The target is a bacterial rhodanese-related sulfurtransferase, possibly a single domain of it.

Target sequence: MQLIEWMQEWVAKNCNGDWEHNQNFTITTIDNPGWSITVNLVDTDLEEKLFTTIDYDKSETDWYYCRVKNGRFEADGGVRNLVDMIHVFIKWAES

Starting nanobody, numbered sequentially along the chain: DVQLQASGGGSVQAGGSLRLSCVASQNISRFYILGWYRQVPGSQRERVALIVNGRIYYAGSVEGRFTISRDNAKNSIYLQMNNLKPEDSAVYYCRAKSKSVYWGQGTQVTVSS

All structures and binding effects here are inferred by computation, not observed in experiments.

Problem: What does the swap R55E, in the nanobody's CDR2, do to the starting design?

Solution: It brings a predicted loss, so the start remains the parent, the best design so far. R55 forms a salt bridge with target D76, lies against E74 and hydrogen-bonds to S36, T38 and nearby backbone. The variant has no reliable pose, plausibly because glutamate brings negative charge to an acidic patch.

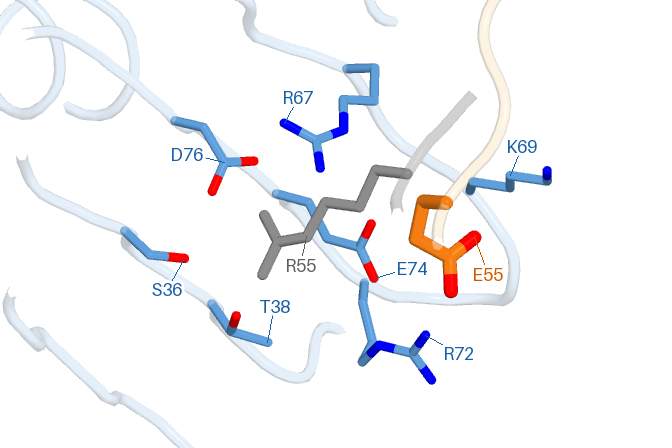
R55E near target S36, T38, E74 and D76, with the old side chain gray, the new one orange and target residues blue. Only one of the repeated predictions is pictured each time, with dashes for its possible hydrogen bonds; only those that persist from model to model count as bonds in the text.

Problem: How do Y32F in CDR1, R55Y in CDR2 and K97Y in CDR3 fare together?

Solution: The trio ranks lower and is dropped. In the parent, Y32 rests on target I30 and N32, R55 pairs with D76, and K97 contacts E60. The variant cannot be placed with confidence. Removing positive charge from an acidic interface may hurt, but no single swap can be blamed.

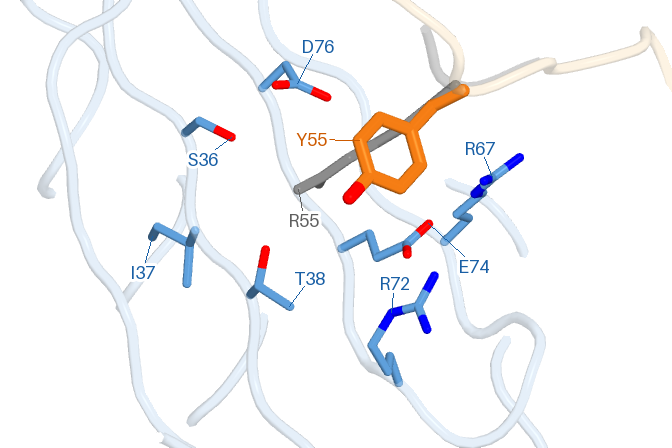
R55Y, laid onto the parent's pose, near target S36, E74 and D76.

Problem: What follows from combining R55K with the CDR3 swaps S98Y and S100K?

Solution: A predicted gain follows, and all three enter the parent. K55 gives up arginine's hydrogen bonds but keeps the salt bridge to target D76 and lies against R67 and E74. Where S98 only grazes target N32, Y98 packs against D31 and N32 and hydrogen-bonds to D31. K100 brushes target E60, whereas S100 has no lasting contact.

Elsewhere, binder K99 gains a backbone hydrogen bond with target N32 and binder Y57 reaches T53, while binder N53 and Y57 lose hydrogen bonds to S36 and D76, respectively. This step alone cannot divide the credit.

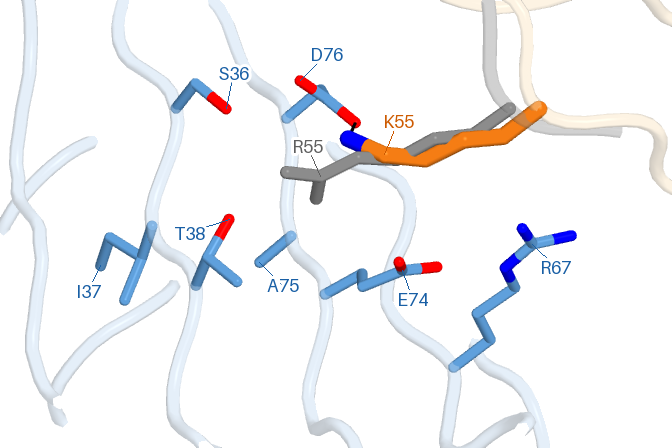
R55K near target R67, E74 and D76.

Problem: Where does the parent land with Y32Q and the CDR3 swaps R95Q and K99I?

Solution: It ranks lower, and the swaps are discarded. Y32 now contacts target I30, N32, W63 and D76, whereas Q32 reaches just I30 and D31. Neutral Q95 loses arginine's salt bridge to target D57, while I99 keeps the backbone pairing with N32. The missing bridge is a plausible cost, though it is not tested alone.

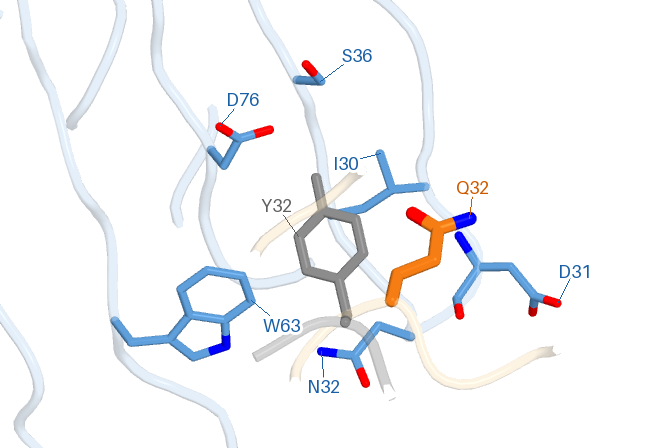
Y32Q near target I30, D31, N32, W63 and D76.

Problem: What about I33E in CDR1 together with K97Y and K99Y?

Solution: The predicted loss is large, and the parent stays. I33 packs against target W63, K97 pairs with D57 and touches E60 and W63, and K99 bonds to N32 through its backbone. No dependable pose emerges for the variant. Putting an acid against tryptophan while removing two lysines may be unfavorable, but the effects cannot be separated.

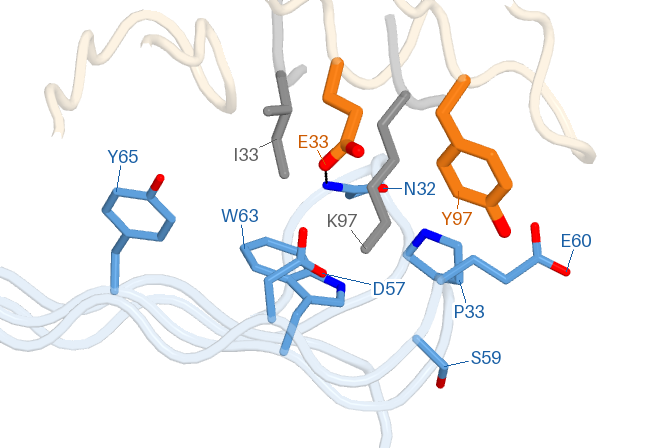
K97Y and I33E near target D57, E60 and W63.

Problem: How does K97F perform alone?

Solution: It ranks far higher and becomes the parent. Lysine's salt bridge to target D57 and its hydrogen bonds to the S59 and E60 backbone disappear. Phenylalanine instead packs against N32, E60 and W63. A nonpolar ring of this size apparently suits the spot better than a charge, despite the surrounding acids.

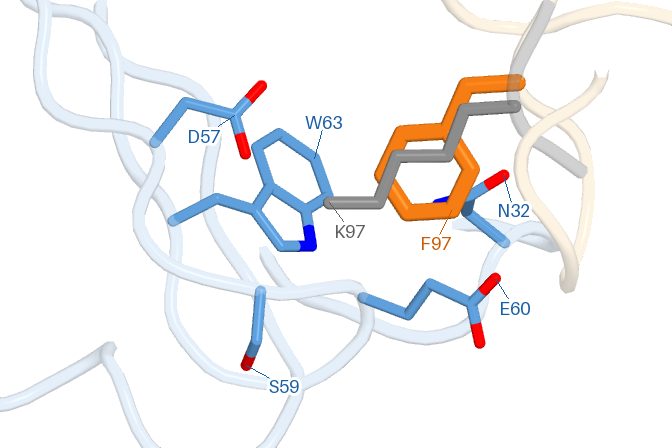
K97F near target N32, D57, E60 and W63.

Problem: What happens when K55R restores the original arginine?

Solution: The result is a predicted loss, so lysine stays. Arginine keeps the salt bridge to target D76, adds one to E74 and hydrogen-bonds to T38. However, it also brings its charge close to target R67, and that repulsion may outweigh the new bonds.

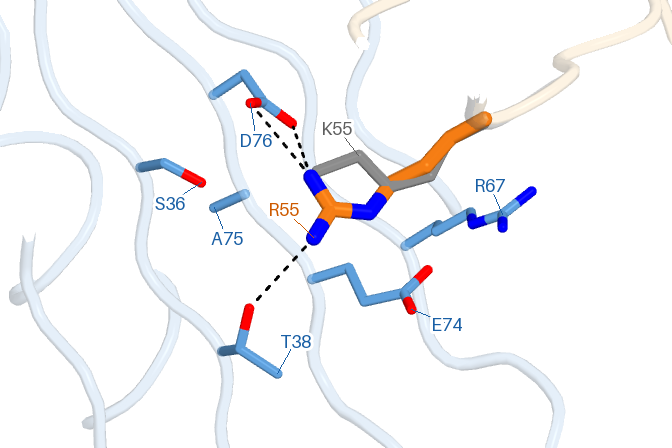
K55R near target T38, R67, E74 and D76.

Problem: How does K55Y compare with the parent?

Solution: It ranks far lower and is set aside. Tyrosine lies against target R67, K69 and E74 and hydrogen-bonds to E74, but cannot replace the salt bridge to D76. Binder I56 also loses its backbone bond to target R67, although binder R30 gains a salt bridge to D31. Taken with the earlier swaps, this suggests that position 55 needs a positive charge.

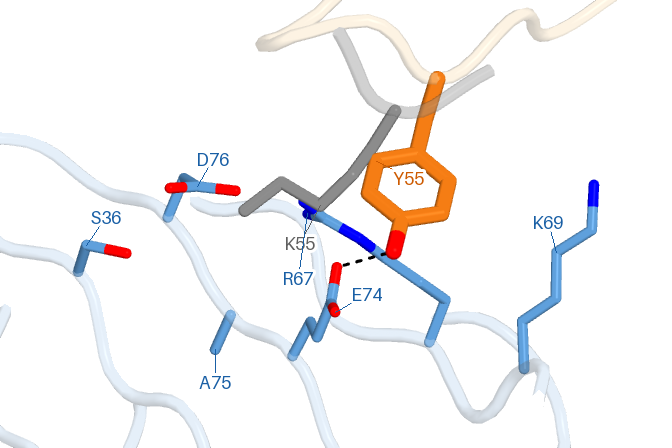
K55Y near target R67, K69, E74 and D76.

Problem: What is the effect of Y57M in CDR2?

Solution: A large predicted loss leaves the parent in place. Y57 lies across target T53, Y65 and R67, while the methionine variant has no trustworthy pose. A flexible chain probably cannot stand in for the broad, flat ring.

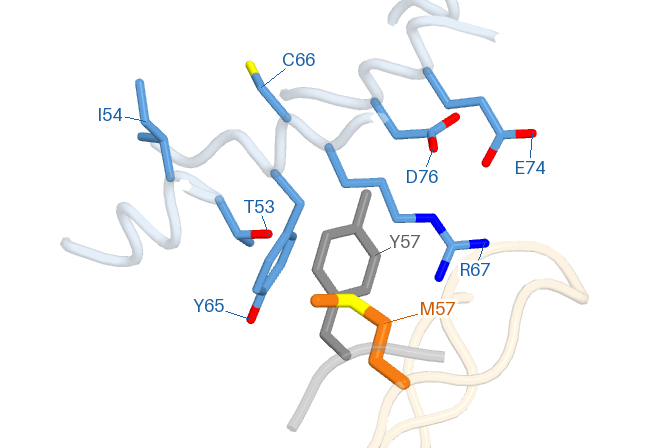
Y57M near target T53, Y65 and R67.

Problem: How does L50F, also in CDR2, turn out?

Solution: It ranks lower, and leucine is kept. Both side chains pack against target Y65, and phenylalanine also reaches D55, but binder F97 loses touch with target N32. The extra bulk may shift the fit.

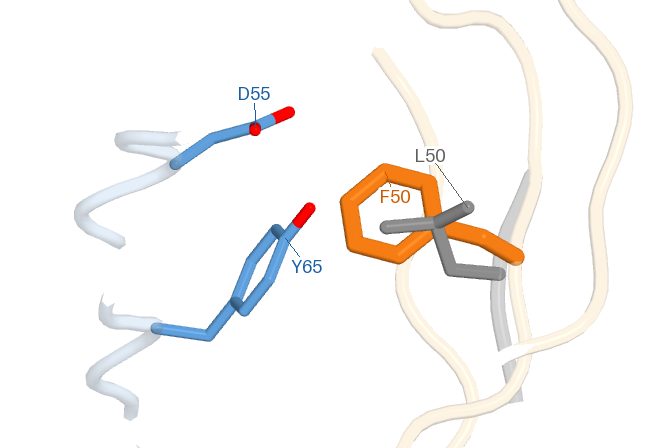
L50F near target D55 and Y65.

Problem: What does V101H do in CDR3?

Solution: It gives a predicted loss and is not kept. Like valine, histidine rests on target E60 and bonds to it through the backbone. Binder N53 even gains a hydrogen bond to target D76, and Y98 packs against N32, so the contacts do not explain the loss.

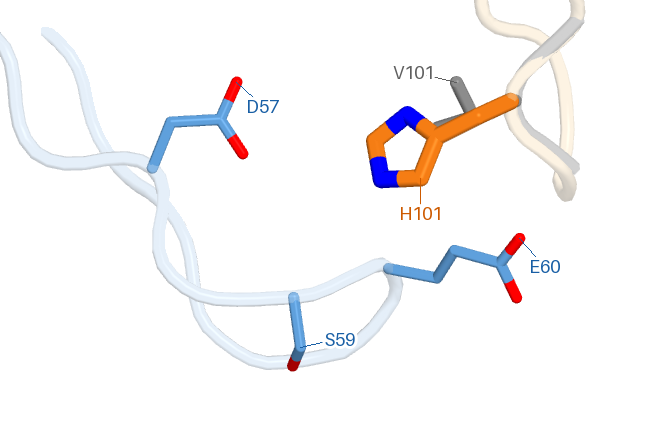
V101H near target D57, S59 and E60.

Problem: Where does Y32H rank?

Solution: It is about level with the parent, which is retained. Histidine touches only target D31, giving up tyrosine's packing on I30, N32, W63 and D76 and its hydrogen bond to D76. Binder N53 bonds to D76 instead, and Y98 packs against N32. Tyrosine's contacts here seem replaceable.

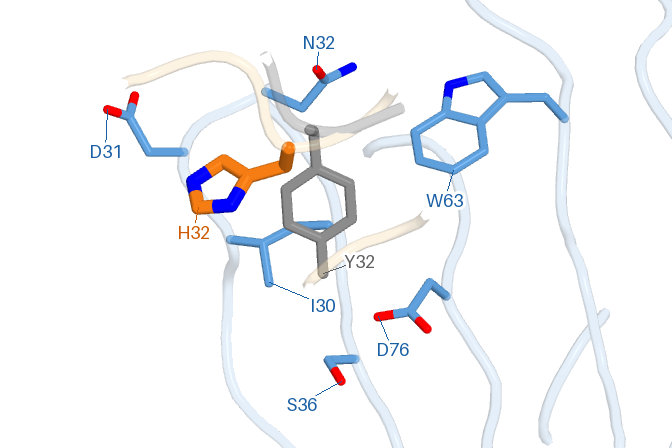
Y32H near target I30, D31, N32, W63 and D76.

Problem: What comes of enlarging the CDR3 ring with F97W?

Solution: The design ranks lower, so F97 stays. Tryptophan still packs against target E60 and W63 but no longer against N32. Despite new hydrogen bonds from binder Y37 to target D57 and binder N53 to D76, the larger ring seems to fit less well.

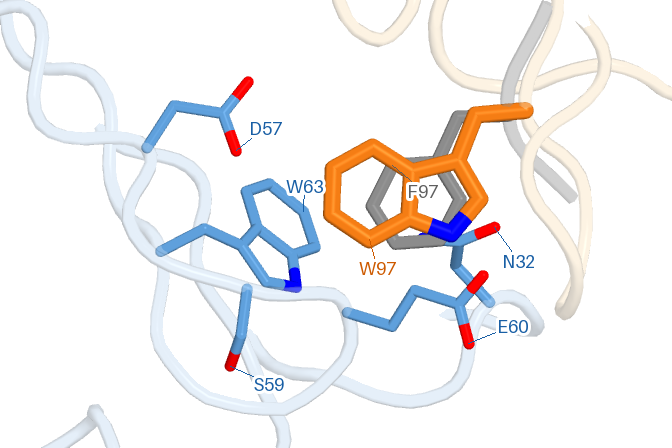
F97W near target N32, E60 and W63.

Problem: How does Y57I fare?

Solution: The predicted loss is large, and the swap is rejected. Tyrosine's packing on target T53, Y65 and R67 gives way to an uncertain pose. Isoleucine is hydrophobic, but probably too short and branched to cover that surface.

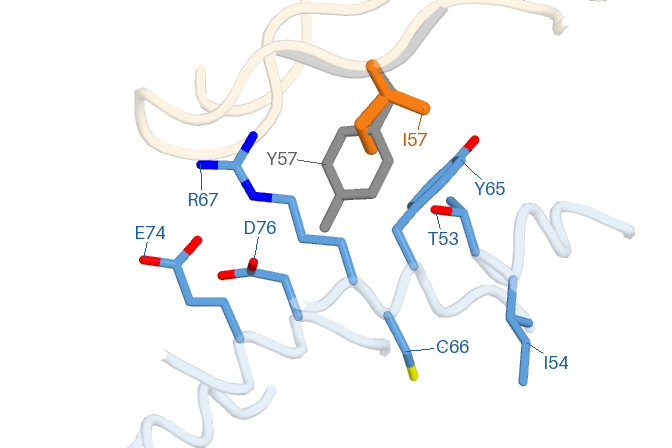
Y57I, laid onto the parent's pose, near target T53, Y65 and R67.

Problem: What about a different ring there, with Y57H?

Solution: This variant ranks far lower and is dropped. It has no convincing pose, so its contacts are unknown. Histidine's smaller, more polar ring may be unable to span target T53, Y65 and R67 as tyrosine does.

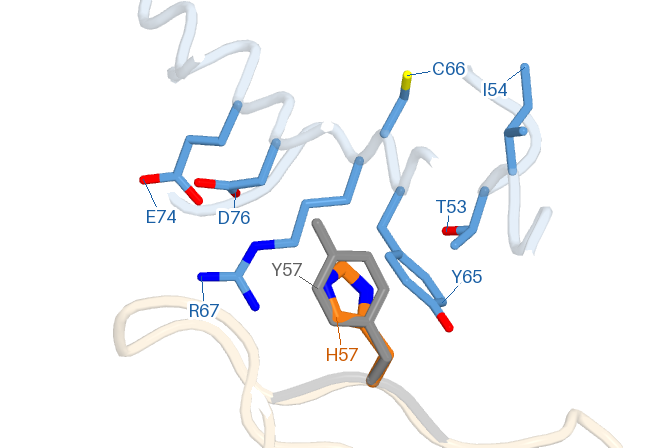
Y57H, laid onto the parent's pose, near target T53, Y65 and R67.

Problem: What does Y32M do to the parent?

Solution: It yields a predicted gain and is carried forward. Of tyrosine's contacts, methionine keeps only the packing on target I30. Binder N53 now packs against and hydrogen-bonds to D76, and Y98 packs against N32, while F97 and K99 each lose a contact with N32. Similar shifts accompany Y32H without a gain, so the benefit may lie in a flexible, nonpolar partner for I30.

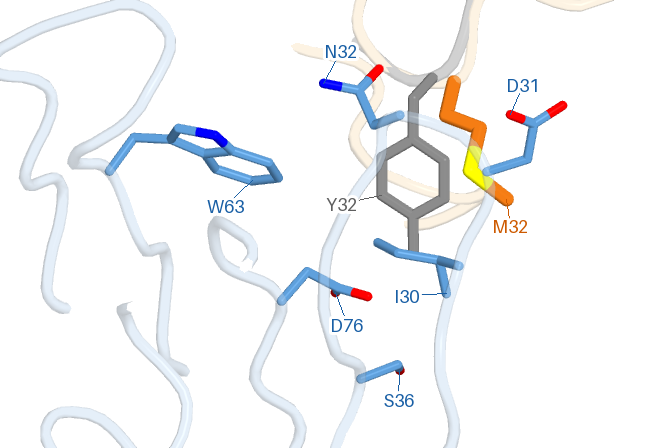
Y32M near target I30, N32, W63 and D76.

Problem: How does Y57T compare with this parent?

Solution: It ranks far lower, and tyrosine remains. The variant finds no reliable pose. Small, polar threonine presumably leaves much of the surface over target T53, Y65 and R67 uncovered.

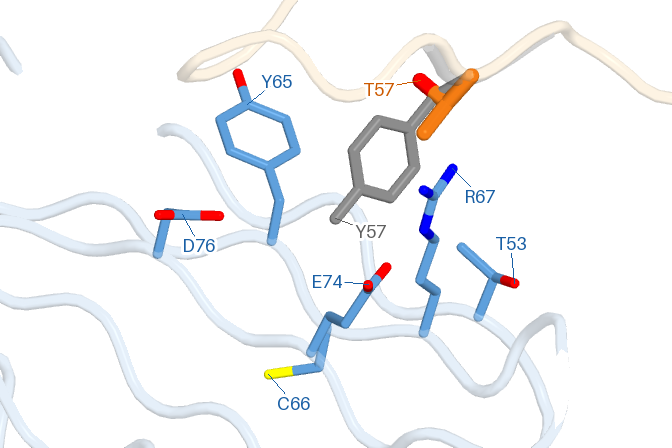
Y57T, laid onto the parent's pose, near target T53, Y65 and R67.

The best design carries Y32M, R55K, K97F, S98Y and S100K. It ranks far higher than the start, and its interface is predicted with confidence.

Final sequence: DVQLQASGGGSVQAGGSLRLSCVASQNISRFMILGWYRQVPGSQRERVALIVNGKIYYAGSVEGRFTISRDNAKNSIYLQMNNLKPEDSAVYYCRAFYKKVYWGQGTQVTVSS

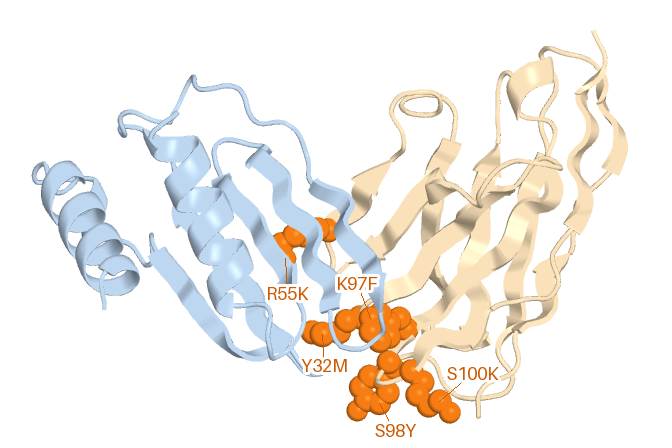
The final complex, with the target pale blue, the binder pale orange and side chains that differ from the start as orange spheres.

On the target's strands, the predictions favor tyrosine at binder position 57, across T53, Y65 and R67, and lysine at 55, paired with D76. Binder L50 and V52 also cover target Y65, and binder N53 bonds to D76. Around target W63 and I30 they favor nonpolar side chains: phenylalanine at 97 and isoleucine at 33 against W63, and methionine at 32 against I30. The best design also keeps binder R47 and R95 paired with target D55 and D57, Y98 against D31 and N32, and V101 against E60, though the arginines and Y98 are never tested singly.

The predictions disfavor replacing Y57, removing or reversing the charge at 55, and enlarging L50, F97 or V101. Additional polar contacts are no assurance of a predicted gain, since both arginine at 55 and lysine at 97 make more of them than the residues that outrank them.